# A helical minibinder against a CARDB domain protein

The starting design is an 89-residue helical minibinder that lays its third helix along a strand of its target, a CARDB domain-containing protein from Rhodocytophaga. The target sequence may be just one domain of that protein.

Target: MGLGLMCSLSALCQTTVVGKSNRIYVKVSKEPPAQKAELSYSRVIFKDPNKNQSIDPAEETTVDFTVMNEGKAKSQNLLIKAYASNEIKGLVFANEITIEGLEPGKSKEISIPVTGTRSLEAGTANIIVEIRQEYEYDPDQIEINVLTEELKN

Starting design: NSKNNKGSIELQDAFSKAVRRAVRRVLRLRGRFSKRRLMRILRRKLRRIFRRFMRKARRAGSSKRLLKVMAMNMRSVMRRFMRKVARKV

This is the structural model for those sequences.
């Protein structure tokens, strides 16, 4: 797909003879079309081992999703991080993950740890997963909201 | 006051699948309708799906807190796909 299939060797590789010179220059022109990565996200799932679909104190959970490059060019490396856009005490997210760029048509399953500490407050965590190509400023965002619980005394 | 969330995740997954099906249907109509009309068709389909799944969630006995979270998640899915389709049509 990103092999420049429309640009055959004979179509893109033009031989130009420069006058006065006794050598031949090969000039290759690239098509400027939208050869870019196009990321899509699927199977966004909150998983917790306690099966109650909330984050409990002292519980390690994950947010899972699949990223796929539906475009025609390899993506840049992907920087993936998660955080709660509303401040919830006792909610801890894994460090940012870097994923090697995806070739056209390739996908990867991502699992981001999210931990409730013993100080977790009850409420609703508004979790944002940001996926950014490393040289782009604007990330894609996935939102998933999850109930949180606090310790019962 | 613990909440049983098991059915809510399965329901939200089914919702996302229904949304993806609706999106595929609308994308197959490219070239037959204007962008504005396609987006209107999609918005109507997604609202119907949303109402259907919220009814299922209420019938399953989901708490008010859980229903609010499920609605937030469903709306977030709808917004993401609306944006994606708008770029493709």
């Amino acid at each position: 797909m990103g092999l420049g299939l429309m640009c055959s060797l004979s179509a893109l590789c033009q031989t130009t003879v420069v006058g006065k010179s006794n050598r031949i220059y090969v000039k290759v022109s690239k098509e400027p079309p939208a050869q870019k990565a196009e990321l899509s996200y699927s199977r966004v799932i909150f998983k917790d081992p306690n099966k109650n679909q909330s984050i409990d104190p002292a519980e390690e959970t994950t947010v899972d999703f699949t990223v796929m490059n539906e475009g025609k060019a390899k993506s840049q490396n992907l920087l993936i991080k998660a955080y709660a856009s509303n401040e919830i005490k006792g909610l801890v997210f894994a460090n940012e993950i870097t994923i090697e760029g995806l070739e056209p048509g390739k996908s990867k399953e991502i699992s981001i740890p999210v931990t409730g500490t013993r100080s977790l407050e009850a409420g609703t965590a508004n979790i944002i997963v940001e996926i950014r190509q490393e040289y782009e400023y604007d990330p894609d965002q996935i939102e998933i909201n999850v109930l949180t619980e606090e310790l019962k005394n | 006051n613990s909440k049983n969330n098991k059915g809510s995740i399965e329901l939200q997954d089914a919702f996302s699948k229904a949304v993806r099906r609706a999106v595929r249907r609308v994308l197959r109509l490219r070239g037959r309708f204007s962008k504005r009309r396609l987006m209107r068709i999609l918005r109507r389909k997604l609202r119907r799906i949303f109402r259907r799944f919220m009814r299922k969630a209420r019938r399953a006995g989901s708490s008010k807190r859980l229903l609010k979270v499920m609605a937030m998640n469903m709306r977030s899915v709808m917004r993401r796909f609306m944006r994606k389709v708008a770029r493709k049509v």

On binder helix 3, R65, L66, V69, M72, N73, S76 and R79 follow the target from E149 back to E143. Further along, binder R80 reaches target Y41, while K84 and K88 pair with target E70 and E38. On helix 1, N5 meets the target loop at N52 and Q53. All structures and binding outcomes here come from computer modelling, and none is measured.

## Helix 3 against the target

We begin with M to L at position 72 and S to D at position 76. Binder M72 rests on target N145, and S76 on target E143. With these swaps, predicted affinity falls sharply. L72 still touches N145, but D76 puts a negative charge beside E143, and binder R79 loses its salt bridge to that glutamate. Disturbance around E143 is a likely cause, though this mutant cannot separate the swaps.

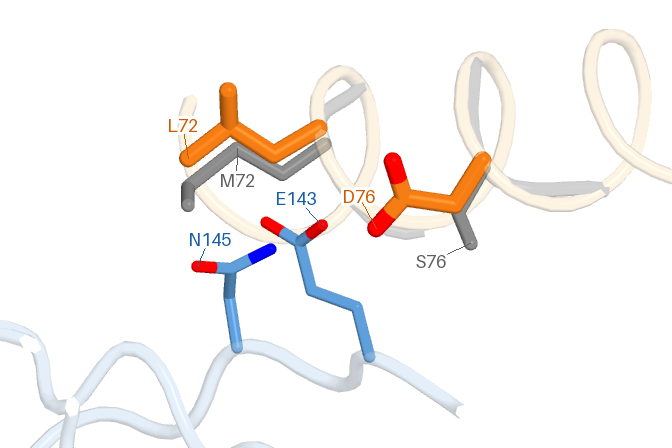
S to D at 76 and M to L at 72 near target E143 and N145, with the old binder laid onto the new pose; old side chains are gray, new ones orange and target residues blue. Throughout, dashed lines are the polar contacts of just the one model drawn; the discussion ignores those that don't recur across predictions.

The next mutant has L to F at position 66, which lies against target L147, and K to E at position 88, which pairs with target E38. Its predicted association is on par with the best design so far, still the starting design. F66 keeps L147 and also reaches target Q53, while E88 finds no lasting partner. The changes may offset each other, or both may matter little.

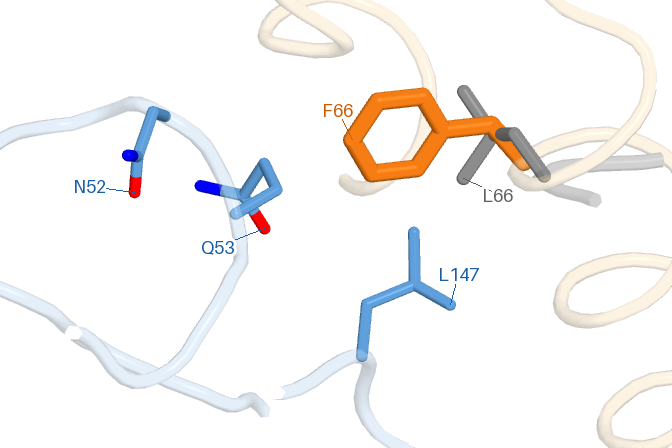
L to F at 66, with target N52, Q53 and L147.

## The helix 1 side

Consider N to T at position 5, where the asparagine leans on target N52 and Q53 and hydrogen-bonds to the Q53 backbone. Predicted affinity is maintained. T5 only grazes Q53, which suggests that this loop contact contributes little here.

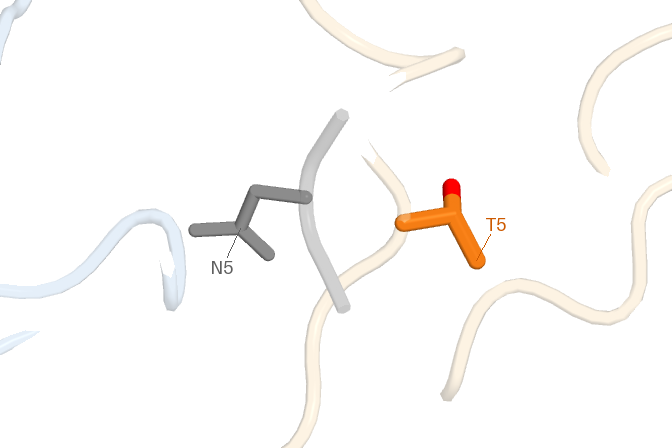
N to T at 5, with the old binder laid onto the new pose and no target residue near enough to draw.

R to K at position 20 replaces an arginine with no stable hold on the target. Modelled affinity holds steady. The lysine keeps the positive charge and likewise stays unengaged, so the interface has little reason to change.

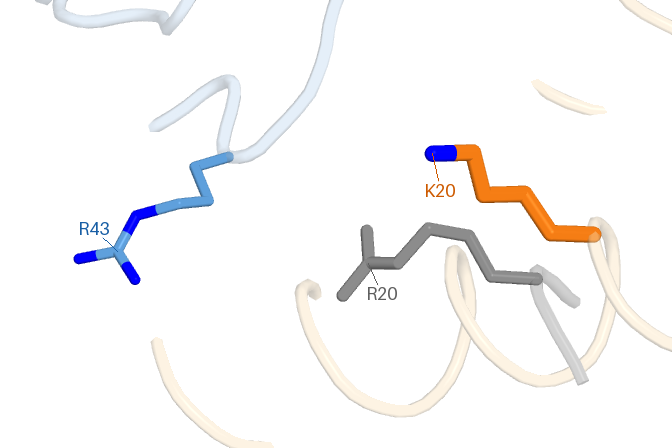
R to K at 20, with target R43.

Now take D to L at position 13 and V to L at position 19, neither of which starts with a persistent target contact. Predicted binding matches the best design so far. L13 settles against target I45, and L19 remains out of contact. Leucine suits an isoleucine neighbor, but the added contact brings no evident gain.

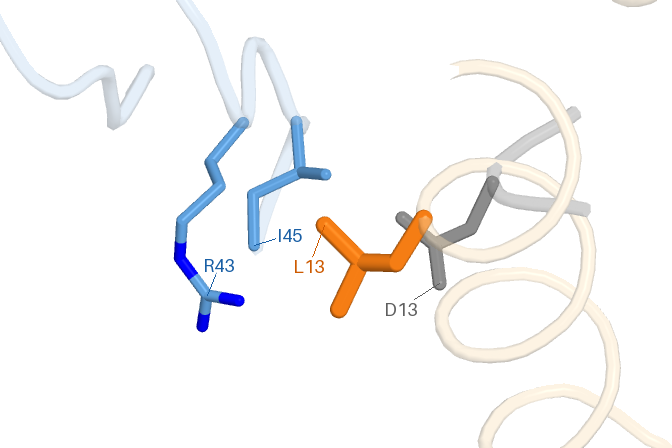
D to L at 13, with target R43 and I45.

## The E143 to E149 stretch and its surroundings

This mutant combines V to L at position 69 with N to D at position 73. Binder V69 sits on target N145 and L147. N73 touches target I144 and N145, hydrogen-bonding to both the backbone and side chain of N145. Predicted affinity is much worse, and the model cannot place the binder reliably. Aspartate lacks asparagine's hydrogen-bond donor, and leucine needs more room than valine, so either could spoil the fit.

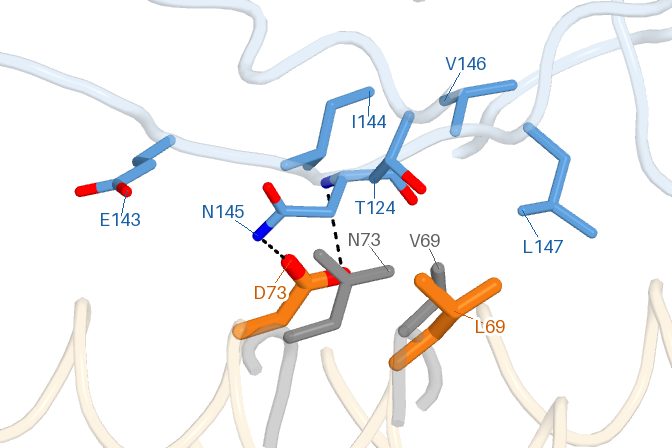
N to D at 73 and V to L at 69, with target T124 and E143 through L147.

Next come R to Y at position 65 and L to Q at position 66. Both original residues lie against target L147, and R65 also forms a salt bridge with target E149. Computed affinity drops steeply. Y65 just brushes L147, and Q66 only skims target Q53. Losing the charge pair together with the nonpolar cover on L147 probably loosens this end of the helix.

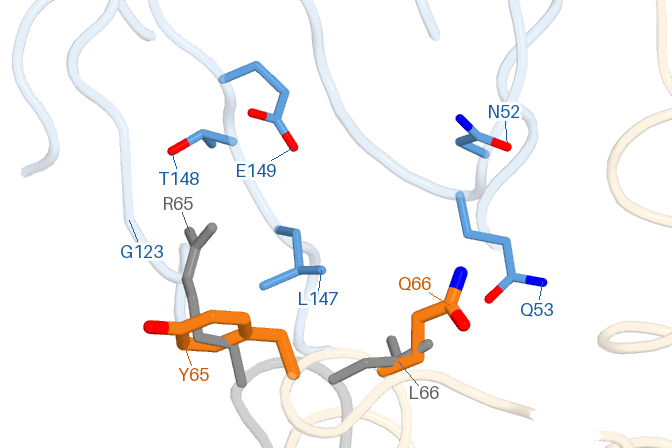
R to Y at 65 and L to Q at 66, with target N52, Q53, G123, L147, T148 and E149.

I to H at position 9 changes a helix 1 residue in faint contact with target F46 and Q53. Predicted association is level with the best design so far. H9 hydrogen-bonds to the F46 backbone. A new bond need not help, perhaps because its polar partners must first give up water.

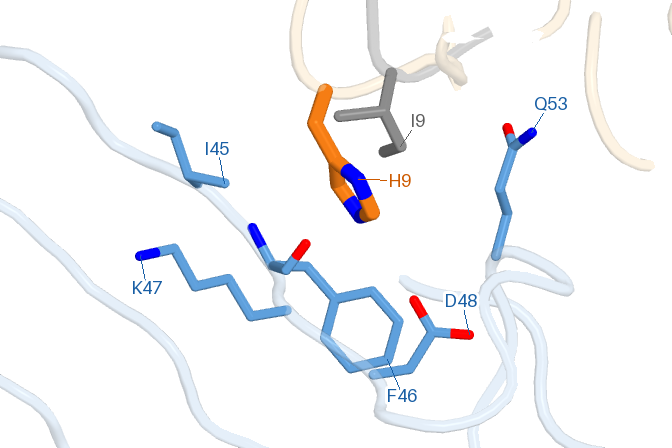
I to H at 9, with target I45, F46, K47, D48 and Q53.

R to Y at position 65 returns, now with N to S at position 73. These swaps replace the partner of target E149 and the residue bonded to target N145. Predicted affinity worsens greatly, with no trustworthy bound arrangement. Tyrosine has no positive charge, and serine may be too short to reproduce the amide's bonds, but their shares of the loss are unknown.

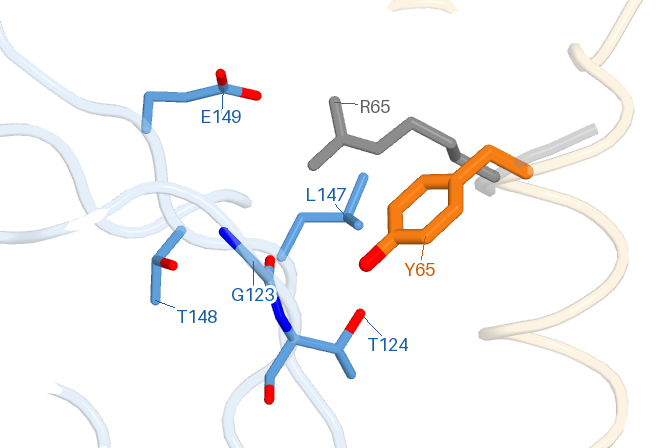
R to Y at 65, with the mutant laid onto the earlier design's pose beside target G123, T124, L147, T148 and E149.

Now we have S to K at position 76 and R to Q at position 80. Binder S76 touches target E143, and R80 hydrogen-bonds to the backbone of target Y41. Modelled affinity falls a long way. K76 does pair with E143, and Q80 bonds to the target Q141 backbone, but binder R79 again loses its bridge to E143. Since this happens with either charge at 76, the site may need a small, neutral residue, although the swap at 80 could also be responsible.

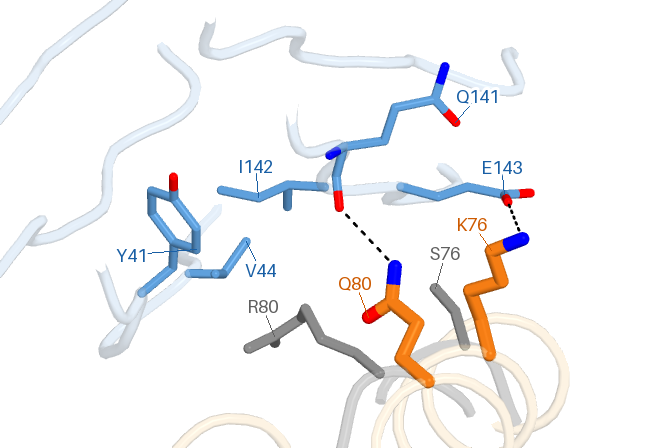
S to K at 76 and R to Q at 80, with target Y41, V44, Q141, I142 and E143.

N to L at position 73 and R to N at position 80 replace the residues bonded to the backbones of target N145 and Y41, respectively. Association is predicted to be strongly disfavored relative to the best design so far, and the binder's placement becomes uncertain. Leucine's side chain cannot hydrogen-bond, and asparagine lacks arginine's reach, so both attachments are plausibly lost.

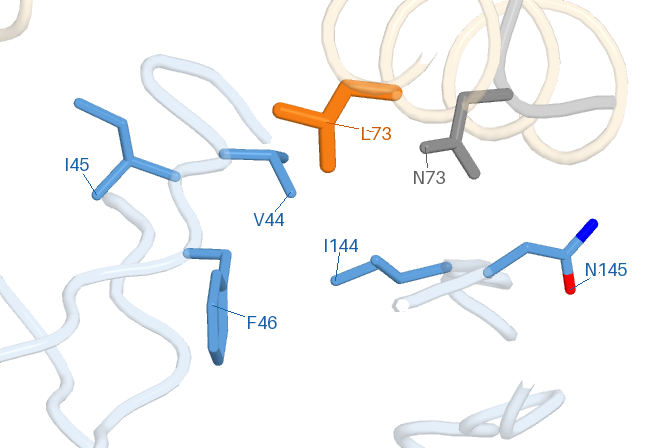
N to L at 73, with target V44, I45, F46, I144 and N145.

The following mutant pairs V to L at position 69, over target N145 and L147, with S to K at position 76, beside target E143. Predicted affinity is far lower, and no dependable binding geometry emerges. Both swaps add bulk to the face that lies along the strand, so crowding is a reasonable guess.

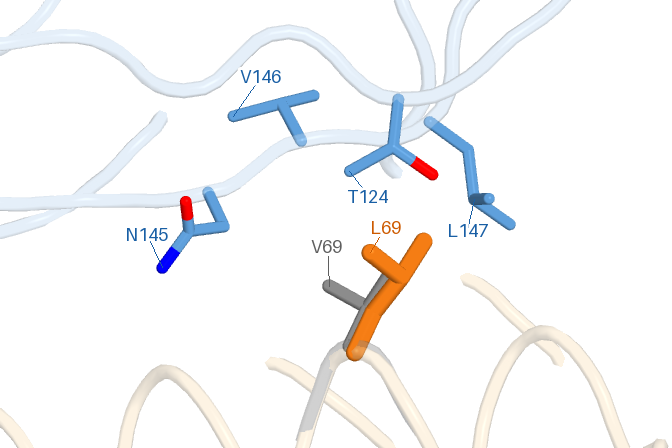
V to L at 69, with the mutant laid onto the earlier design's pose beside target T124, N145, V146 and L147.

## The flanks of the interface

Here D to L at position 13 joins K to R at position 88. Binder D13 has no regular partner, and K88 pairs with target E38. Predicted affinity rises, and both swaps are carried forward in the new best design so far. L13 lies against target R43 and I45, while R88 bridges to target E38 and E70. Arginine's broad charged group may suit these acids. L13 gave no gain in its earlier pairing, which hints at R88, but neither swap is tested alone.

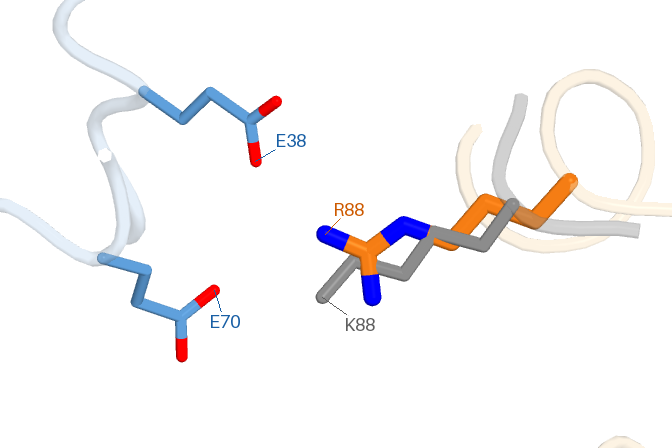
K to R at 88, with target E38 and E70.

On this background we try N to D at position 5 and R to Y at position 65. Binder N5 now hydrogen-bonds to target Q53 and the K51 backbone. R65 touches target L147, pairs with E149 and bonds to the backbones of G123 and T148. Predicted association is weaker than for the best design so far. D5 rests on N52 and Q53, and Y65 on L147, but the polar links are gone. Position 65 is the likelier cause, since position 5 tolerated threonine and every mutant with Y65 fares worse.

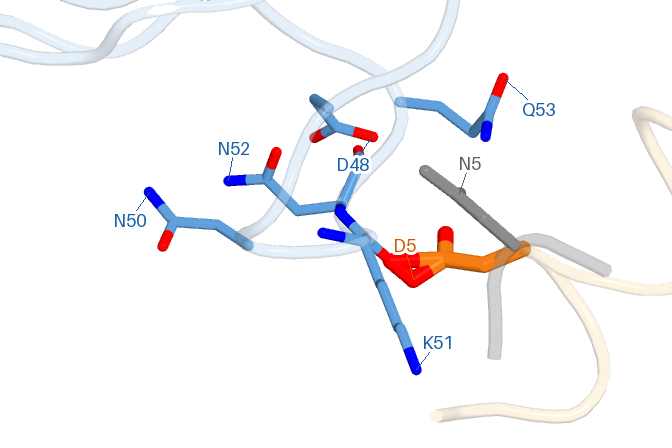
N to D at 5, with target D48, N50, K51, N52 and Q53.

## Around target T124 and N145

M to S at position 72 shortens a side chain that now covers target T124 and N145. Predicted affinity worsens markedly, and the model finds no convincing way to dock the binder. This lone swap suggests that position 72 needs nonpolar bulk in this design.

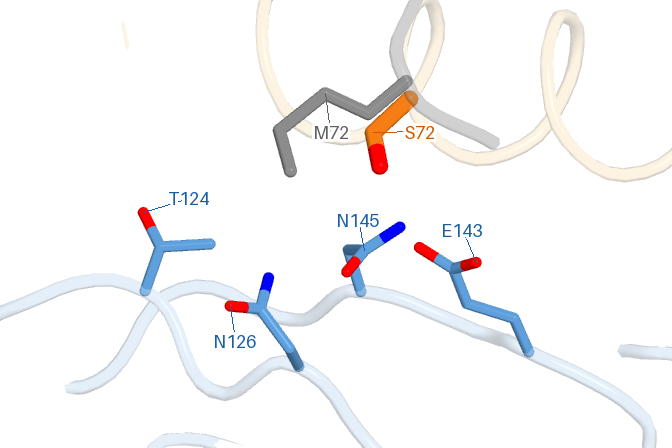
M to S at 72, with the mutant laid onto the earlier design's pose beside target T124, N126, E143 and N145.

Next are S to N at position 8, which hydrogen-bonds to target Q53, and N to M at position 73, which touches target I144 and bonds to N145. Computed affinity falls heavily, and the bound position is unresolved. Methionine cannot stand in for the amide's hydrogen bonds. Every mutant replacing N73 loses its reliable placement, which implicates that residue, though each carries another swap too.

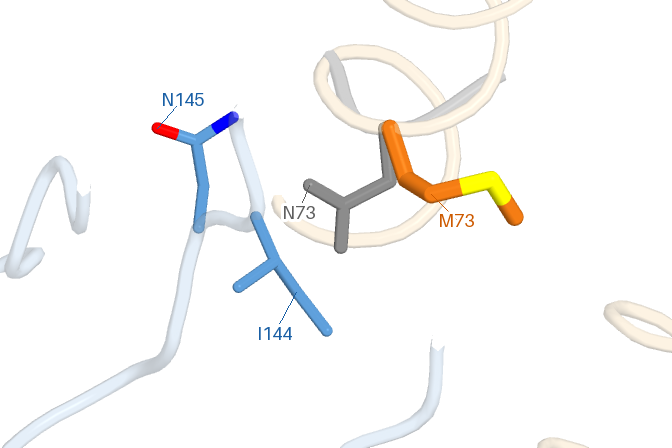
N to M at 73, with the mutant laid onto the earlier design's pose beside target I144 and N145.

F to Y at position 53 alters a binder helix 2 residue with no settled target contact. It comes with M to L at position 72, over target T124 and N145. Predicted association is comparable to the best design so far. Y53 stays unengaged, L72 keeps N145, and binder I9 gains contact with target Q53. Leucine apparently supplies the bulk that serine lacks, which also points to D76 as the trouble in our first mutant.

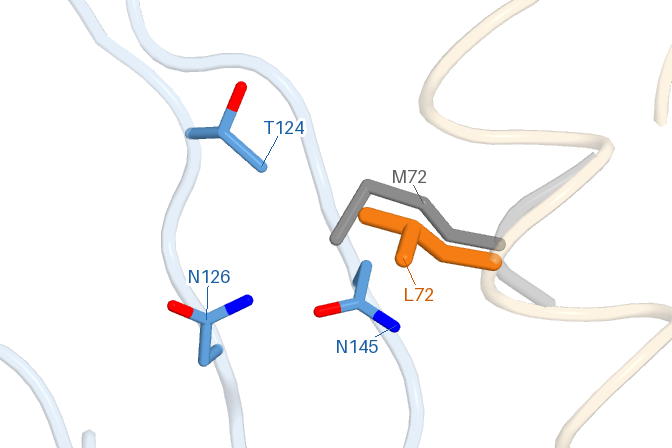
M to L at 72, with target T124, N126 and N145.

V to A at position 69 trims the side chain resting on target N145 and L147. Predicted affinity improves, and the swap is kept. The binder shifts, with A69 against target T124 and its backbone hydrogen-bonded to N145. Binder I9 now meets target I144, and Q12 bonds to the N145 backbone. Binder L13 leaves target R43 and I45, and L66 no longer touches Q53. The smaller residue probably lets helices 1 and 3 settle around the strand, consistent with the poor showing of both mutants with L69.

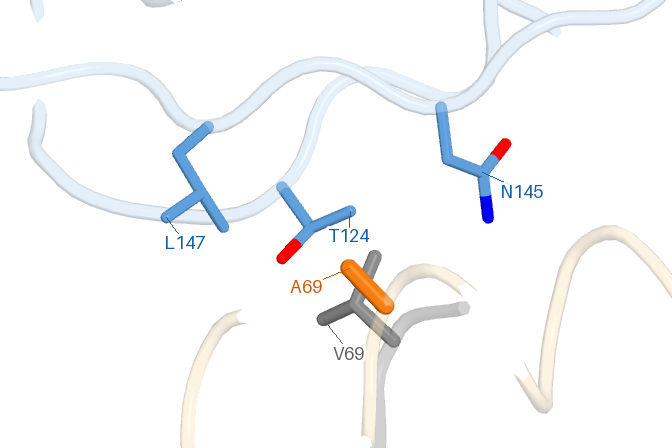
V to A at 69, with the old binder laid onto the new pose beside target T124, N145 and L147.

## What this target wants

The best design overall carries D to L at position 13, V to A at position 69 and K to R at position 88. Its predicted binding is far stronger than the starting design's, and its interface is modelled with confidence.

Final design: NSKNNKGSIELQLAFSKAVRRAVRRVLRLRGRFSKRRLMRILRRKLRRIFRRFMRKARRAGSSKRLLKAMAMNMRSVMRRFMRKVARRV

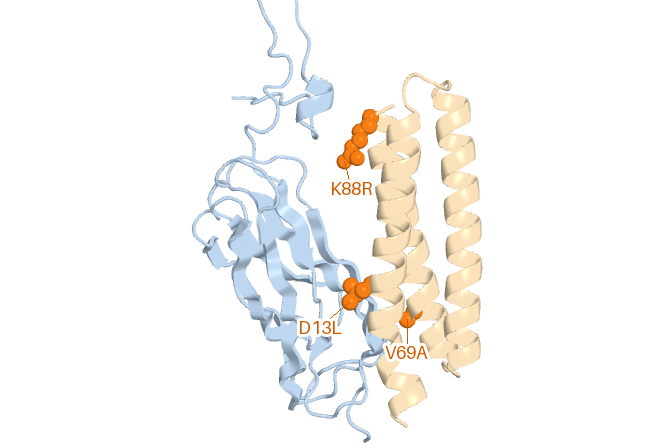
The whole final complex, with the target pale blue, the binder pale orange and side chains that differ from the start as orange spheres.

The predictions favor a binder that follows the target from E143 to E149. At one end, they favor arginine at 65, for E149 and the nearby backbone, and a nonpolar residue at 66, over L147. In the middle they favor a small alanine at 69, asparagine at 73 and serine at 76. In the final pose, N73 bonds to the backbone of target E143 and S76 to its side chain. Methionine or leucine suits position 72 before the shift, although M72 is not among the main contacts afterward.

Helix 1 adds nonpolar contacts in the final model, with I9 on target F46 and I144, and L13 on target V44 and I144. Binder Q12 bonds to the strand's backbone. Positive side chains meet the target's acids: R20 with D140, R80 with E143, and K84 and R87 with D138. R88 is no longer a main contact, and the shifted arrangement has not been probed by further swaps.

The predictions argue against tyrosine at 65, extra bulk at 69, serine at 72, any of the tested replacements for N73, and a charge at 76. Apart from serine at 72, these warnings rest on paired swaps and are correspondingly less certain.